Client: An exposed isoleucine on a strand of ThiS, a sulfur carrier protein from Bacteroidota, lies under my nanobody.

The target is: MHVIVNQQAMELPDSASVPDLLSALQINSIKGIALAVNDQIVRREHWNDFRFSSNDNILIIKATQGG

The starting nanobody is: QVQLVESGGGLVQAGGSLRLSCAASGRKVSIKFAGWFRQAPGKEREIVGAIMGRSGSPYYADSVRGRVTISRDYAQNTVYLQMNSLKPEDTAVYYCAAVTKSKSPKSGGKHMKFYWGQGTQVTVSS

What surrounds that residue?

Consultant: The target's Ile61 belongs to a hydrophobic patch with Ala34, Ala36 and Leu59, and nearby Ile41 is flanked by charged Asp39 and Arg43. Numbering is sequential along each chain, not an antibody scheme. All structures and effects here are computed predictions of the interface, not measurements.

Client: What does P58E+K110P do to the nanobody? In CDR2, Pro58's backbone hydrogen-bonds to the target's Arg43, while Lys110 in CDR3 grazes its Gln7.

Consultant: Predicted affinity is about unchanged, so the start remains the parent sequence. Glu58 only brushes the target's Ile41, and Pro110 still grazes Gln7. New hydrogen bonds from the binder's Ser55 and Ser57 to the target backbone may offset the lost one.

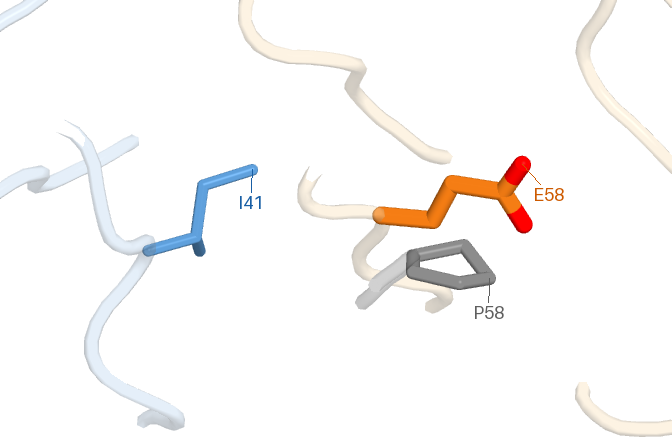
P58E near the target's Ile41, with the old side chain gray, the new one orange and target residues blue. The close-ups each come from a single predicted structure, whose polar contacts are dashed; the text follows the consensus of the predictions, so the two can differ.

Client: And Y59R? Tyr59 in CDR2 rests on the target's Ile41 and Arg43.

Consultant: It scores far below the parent sequence, with no reliable pose, and is dropped. Arginine probably removes useful ring packing while placing positive charge beside Arg43.

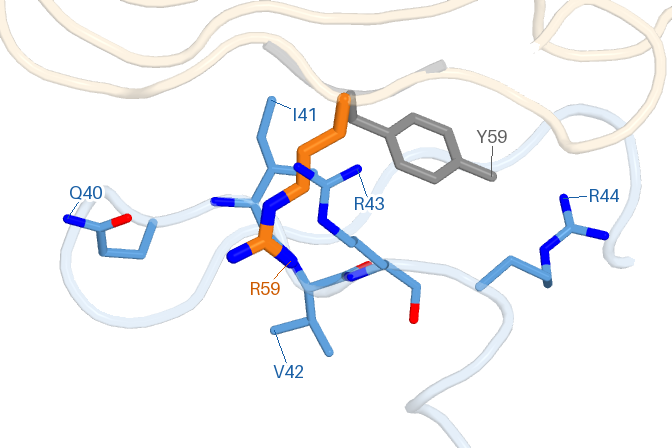
Y59R laid onto the parent's pose, with the target's Ile41, Arg43 and Arg44.

Client: What about M52L+M112N? Met52 in CDR2 covers the target's Ala36, Asp39 and Ile41. Met112 in CDR3 touches its Leu59 and Gln7, with a backbone hydrogen bond to the latter.

Consultant: The modelled interaction is about as strong, and the parent sequence stays. Leu52 keeps those contacts and adds the target's Gln40, but Asn112 finds no stable partner. The binder's Lys32 loses its salt bridge to Asp39, perhaps balanced by extra packing from Lys32 and Phe33.

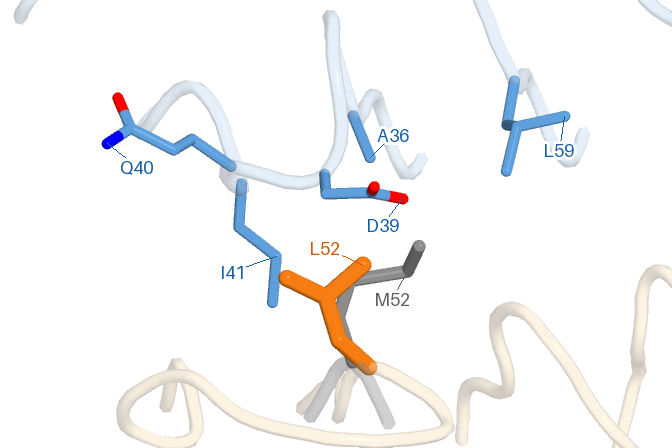
M52L with the target's Ala36, Asp39, Gln40 and Ile41.

Client: How does Y59H fare, replacing the tyrosine on the target's Ile41 and Arg43?

Consultant: Predicted affinity holds level, and the mutation is not kept. His59 lies against both residues, suggesting that a smaller, largely neutral ring can do the same job.

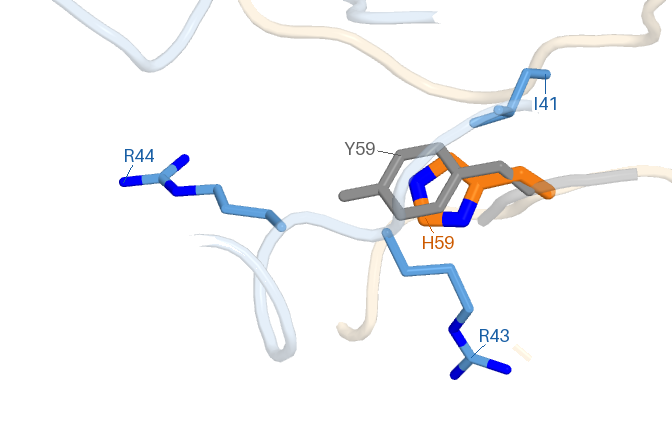
Y59H with the target's Ile41, Arg43 and Arg44.

Client: What of F33M+H111I? Phe33 in CDR1 sits on the target's Ala34 and Ile61, and His111 in CDR3 skims its Gln7.

Consultant: Predicted affinity increases, and this candidate becomes the parent sequence. Met33 retains both contacts and reaches the target's Leu35 and Ala36, while Ile111 still skims Gln7. The binder's Phe114 also meets the target's Asn6, and Trp116 meets Ile61. Flexible methionine may follow the strand better than a rigid ring, though neither mutation is isolated.

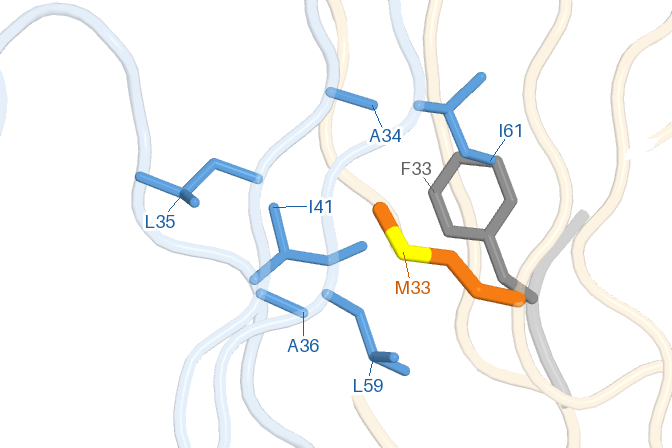
F33M with the target's Ala34, Leu35, Ala36 and Ile61.

Client: Consider G35S+I51R+Y59I+F114T. Gly35 and Ile51 lightly touch the target's Ile61 and Ile41, respectively. Tyr59 lies on its Ile41 and Arg43, and Phe114 on its Asn6.

Consultant: The candidate scores far lower and is discarded. No dependable pose emerges. Losing two aromatic rings or putting charge at the usually buried position 51 could be responsible, but the effects cannot be separated.

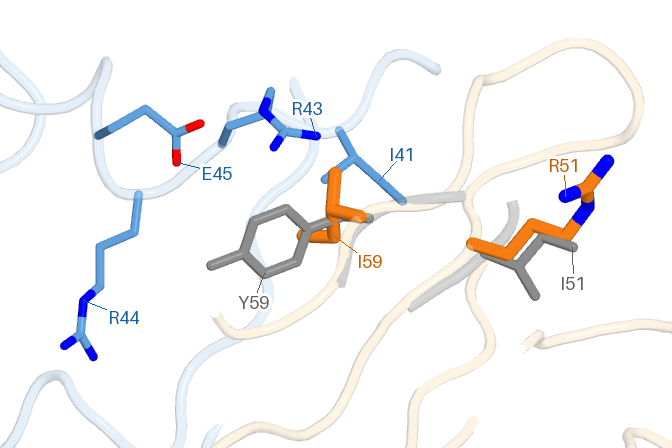
Y59I and I51R laid onto the parent's pose, with the target's Ile41 and Arg43.

Client: And Y59K+K110L, changing the ring on the target's Ile41 and Arg43 and the lysine grazing its Gln7?

Consultant: This is predicted to destabilize the complex severely, so the parent sequence stands. The pose is again uncertain. The resemblance to Y59R suggests that positive charge beside Arg43 is unwelcome, although K110L may contribute.

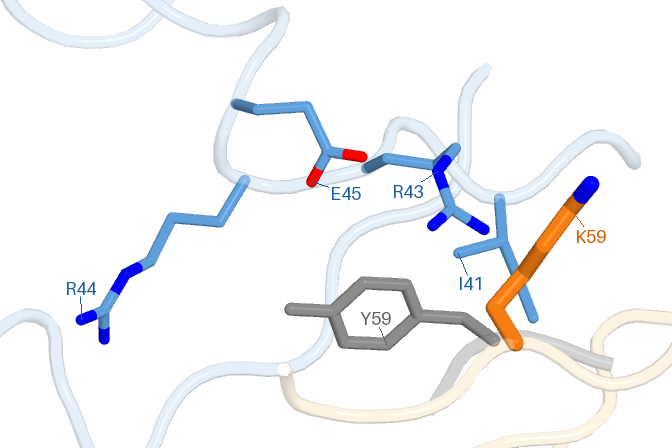
Y59K laid onto the parent's pose, with the target's Ile41, Arg43 and Glu45.

Client: What happens with A50P+M52A+Y59N+F114L? On the target, Ala50 brushes Ala34 and Ile41, Met52 covers Ala36, Asp39 and Ile41, Tyr59 meets Ile41 and Arg43, and Phe114 meets Asn6.

Consultant: Predicted affinity is lower, and the candidate is set aside. Pro50 settles against the target's Ala34 and Ile41, and Leu114 against Ile61. However, Ala52 retains only Ile41, and Asn59 only Arg43. Thinner CDR2 coverage plausibly outweighs the gains.

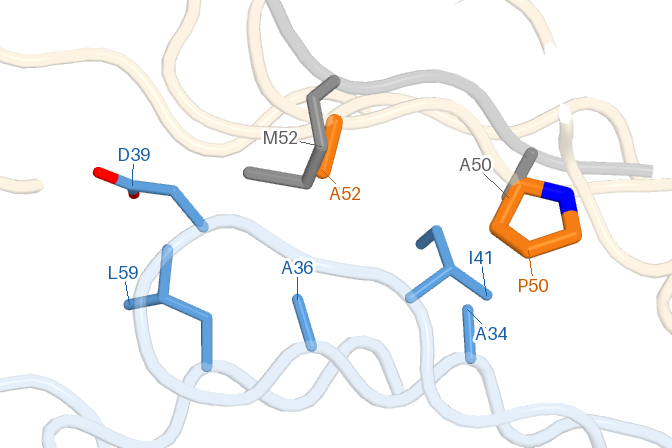
M52A and A50P with the target's Ala34, Ala36, Asp39 and Ile41.

Client: What about M52V alone, at the methionine over the target's Ala36, Asp39 and Ile41?

Consultant: The modelled interaction gets weaker, so methionine stays. Val52 touches the same residues as Leu52 did, and the binder's Lys32 again loses its salt bridge, so those contacts don't explain the difference. Short, beta-branched valine may fill the space less snugly.

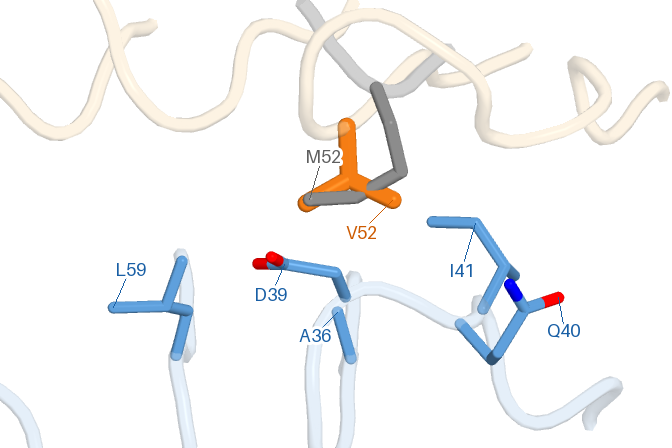
M52V with the target's Ala36, Asp39, Gln40 and Ile41.

Client: How about A34Y+Y59W+A97G+K110E? The binder's Ala34 has no regular target contact, and Tyr59 lies on the target's Ile41 and Arg43. Ala97 and Lys110 graze its Ile61 and Gln7, respectively.

Consultant: Predicted affinity decreases sharply, and nothing is kept. The new residues make much the same contacts as the old, though the binder's Met33 leaves the target's Leu35 and Ala36. Bulky Tyr34 might distort CDR1, but the cause is unresolved.

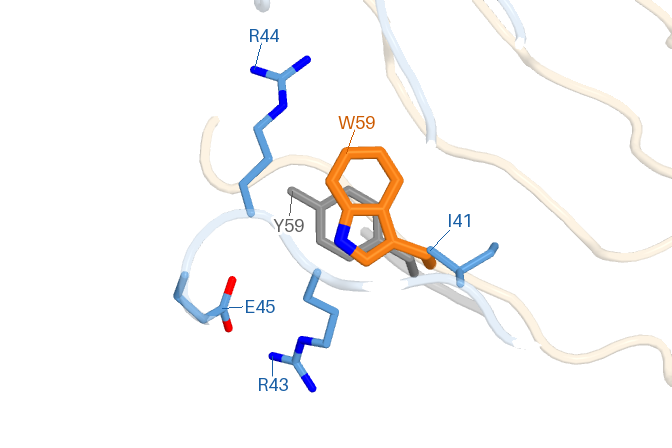
Y59W with the target's Ile41, Arg43 and Arg44.

Client: And K32R+P58T+K103R+M112A? Lys32 pairs with the target's Asp39 and touches its Leu59, Pro58 grazes its Arg43, and Lys103 has no lasting contact. Met112 lies on the target's Gln7 and Leu59, hydrogen-bonding to Gln7.

Consultant: This scores below the parent sequence, which stays. Arg32 preserves lysine's contacts, Thr58 brushes the target's Ile41, and Arg103 remains unengaged. Ala112 touches Asn6 and Gln7, losing Leu59 and the hydrogen bond. That may cost something, but Asn112 loses more in a candidate that holds level, so the cause is unclear.

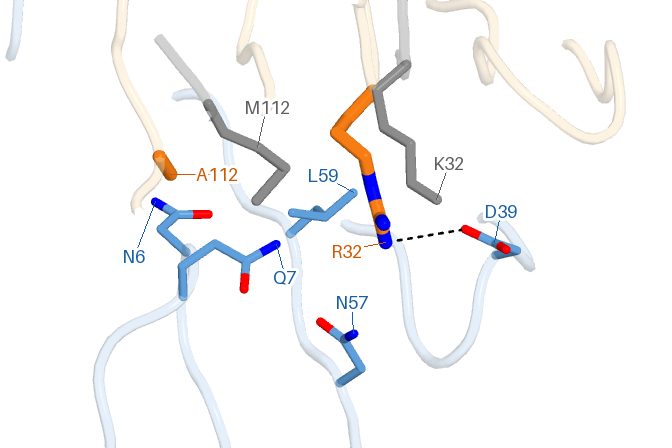
K32R and M112A with the target's Asn6, Gln7, Asp39 and Leu59.

Client: What does R54K do? Arg54 in CDR2 makes no consistent target contact.

Consultant: Predicted affinity is essentially the same, and the parent sequence is retained. Lys54 is equally detached, as fits a swap that preserves charge outside the interface.

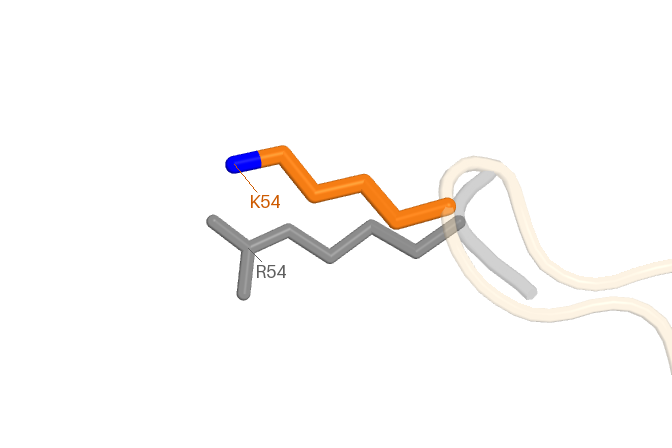
R54K, with no target residue close enough to draw.

Client: What about F114L alone? Phe114 in CDR3 leans on the target's Asn6.

Consultant: It is predicted to stabilize the complex and joins the parent sequence. Leu114 lies on the target's Ile61 instead, trading a polar partner for a hydrophobic one, which likely suits it. The binder's Ala97 also meets Ile61, and Met33 exchanges the target's Leu35 for Leu59 and Ile60. The earlier candidate containing Leu114 apparently masks this benefit.

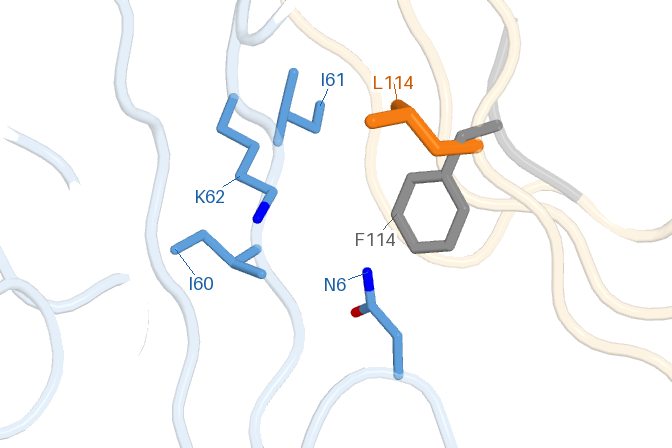
F114L with the target's Asn6, Ile60, Ile61 and Lys62.

Client: And K32Y+K110R? Lys32 now only skims the target's Leu59, and Lys110 its Gln7.

Consultant: Predicted affinity decreases, so both lysines stay. Tyr32 hydrogen-bonds to the target's Asp39 and presses on it and Leu59, while Arg110 grazes Gln7 and Asp39. Yet the binder's Met33, Ala97 and Met112 lose contact with Ile60, Ile61 and Leu59, respectively. The new contacts may come at the expense of central packing.

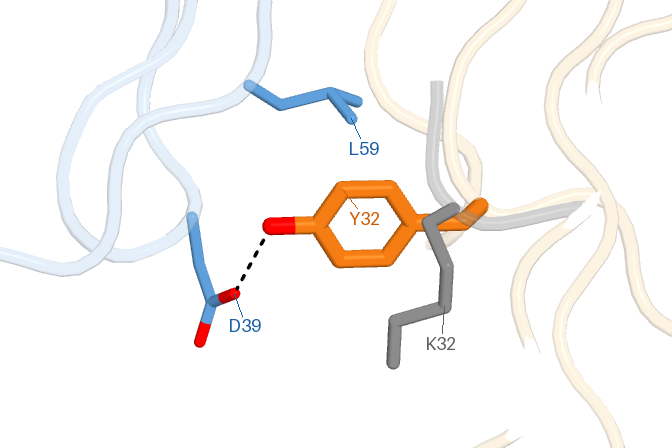
K32Y with the target's Asp39 and Leu59.

Client: What of A34G+G35K+V99I+I111L? The binder's Ala34 and Gly35 graze the target's Ile61, Val99 skims its Asn6 and Leu59 through Ile61, and Ile111 brushes its Gln7.

Consultant: It scores far below the parent sequence, gives no trustworthy pose and is dropped. Lys35 is a plausible cause, forcing a long, charged side chain toward the hydrophobic patch, but it is not isolated.

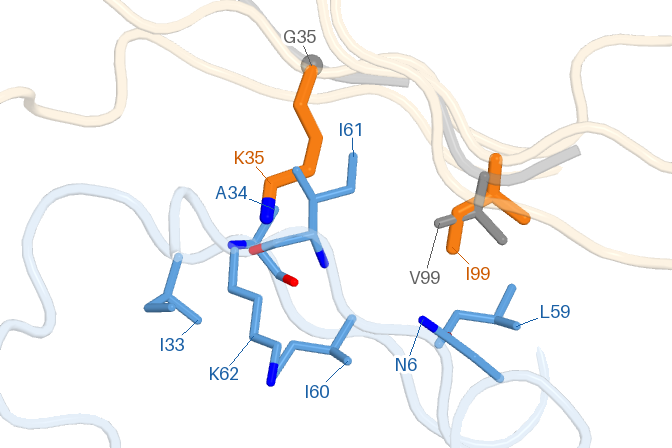
V99I and G35K laid onto the parent's pose, with the target's Ala34, Leu59 and Ile61.

Client: How does A34V+R54K+V99L+S102V fare? The binder's Ala34 grazes the target's Ile61, and Val99 in CDR3 skims its Asn6 and Leu59 through Ile61. Arg54 and Ser102 have no stable contacts.

Consultant: The modelled interaction gets stronger, making this the parent sequence. Leu99 rests on the target's Leu59 and Ile61, while the other new residues stay clear of the target. The binder's Phe37 and Glu44 gain the target's Ala63 and Gln65, respectively, though Met112 loses its hydrogen bond. Leucine's extra reach is a likely contributor, but shares the credit with its companions.

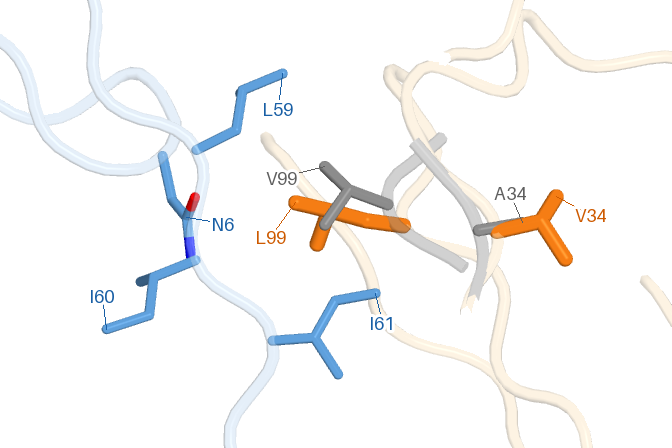
V99L and A34V with the target's Asn6, Leu59, Ile60 and Ile61.

Client: And P58T? Pro58 now has no persistent target contact.

Consultant: Predicted affinity is lower, so proline stays. Thr58 brushes the target's Ile41, and the binder's Ser55 hydrogen-bonds to the backbone of Asp39. These contacts don't explain the decline.

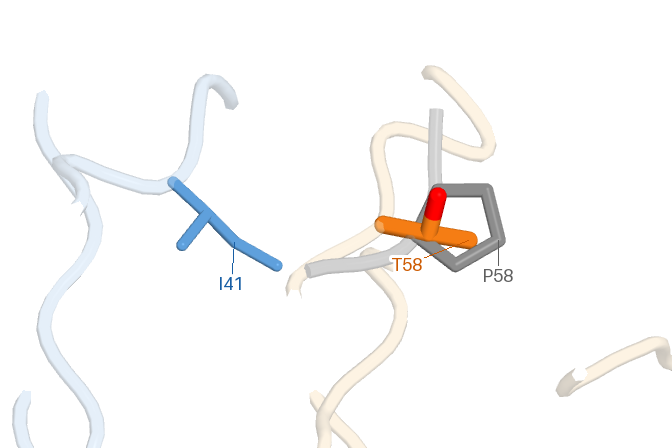
P58T with the target's Ile41.

Client: Which design comes out best?

Consultant: The one carrying F33M+A34V+R54K+V99L+S102V+H111I+F114L. It scores far above the start, and its interface is confidently predicted.

Its sequence is: QVQLVESGGGLVQAGGSLRLSCAASGRKVSIKMVGWFRQAPGKEREIVGAIMGKSGSPYYADSVRGRVTISRDYAQNTVYLQMNSLKPEDTAVYYCAALTKVKSPKSGGKIMKLYWGQGTQVTVSS

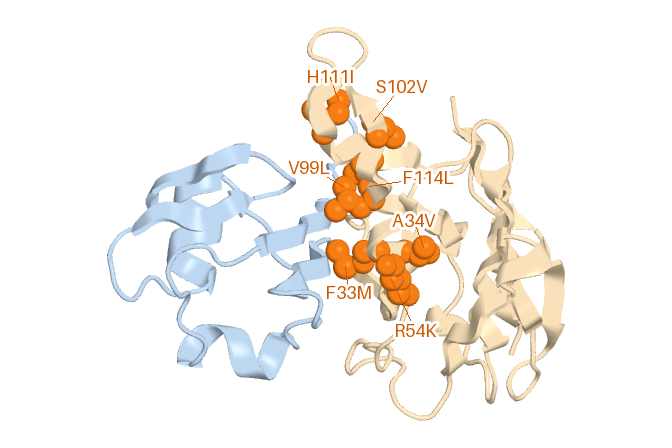
The final complex, with the target pale blue, the binder pale orange and side chains that differ from the start as orange spheres.

Client: So what does this target want from a binder?

Consultant: The predictions favor nonpolar, mainly aliphatic side chains over the target's Ala34, Ala36, Leu59 and Ile61. The binder supplies Met33, Leu99 and Leu114, with the clearest evidence for Leu114. Framework Phe37 and Trp116 also cover the target's Ile61 and Ala63. Among other unchanged framework contacts, Ile47 forms a backbone hydrogen bond with the target's Lys31, and Arg65 pairs with its Glu45.

Around the target's Ile41, the predictions favor methionine, or possibly leucine, at binder position 52, and tyrosine or histidine at 59. They argue against positive charge at 59, short side chains at 52 and threonine at 58. More tentatively, position 35 is best left as glycine, and new polar contacts seem a poor trade for packing on the hydrophobic patch.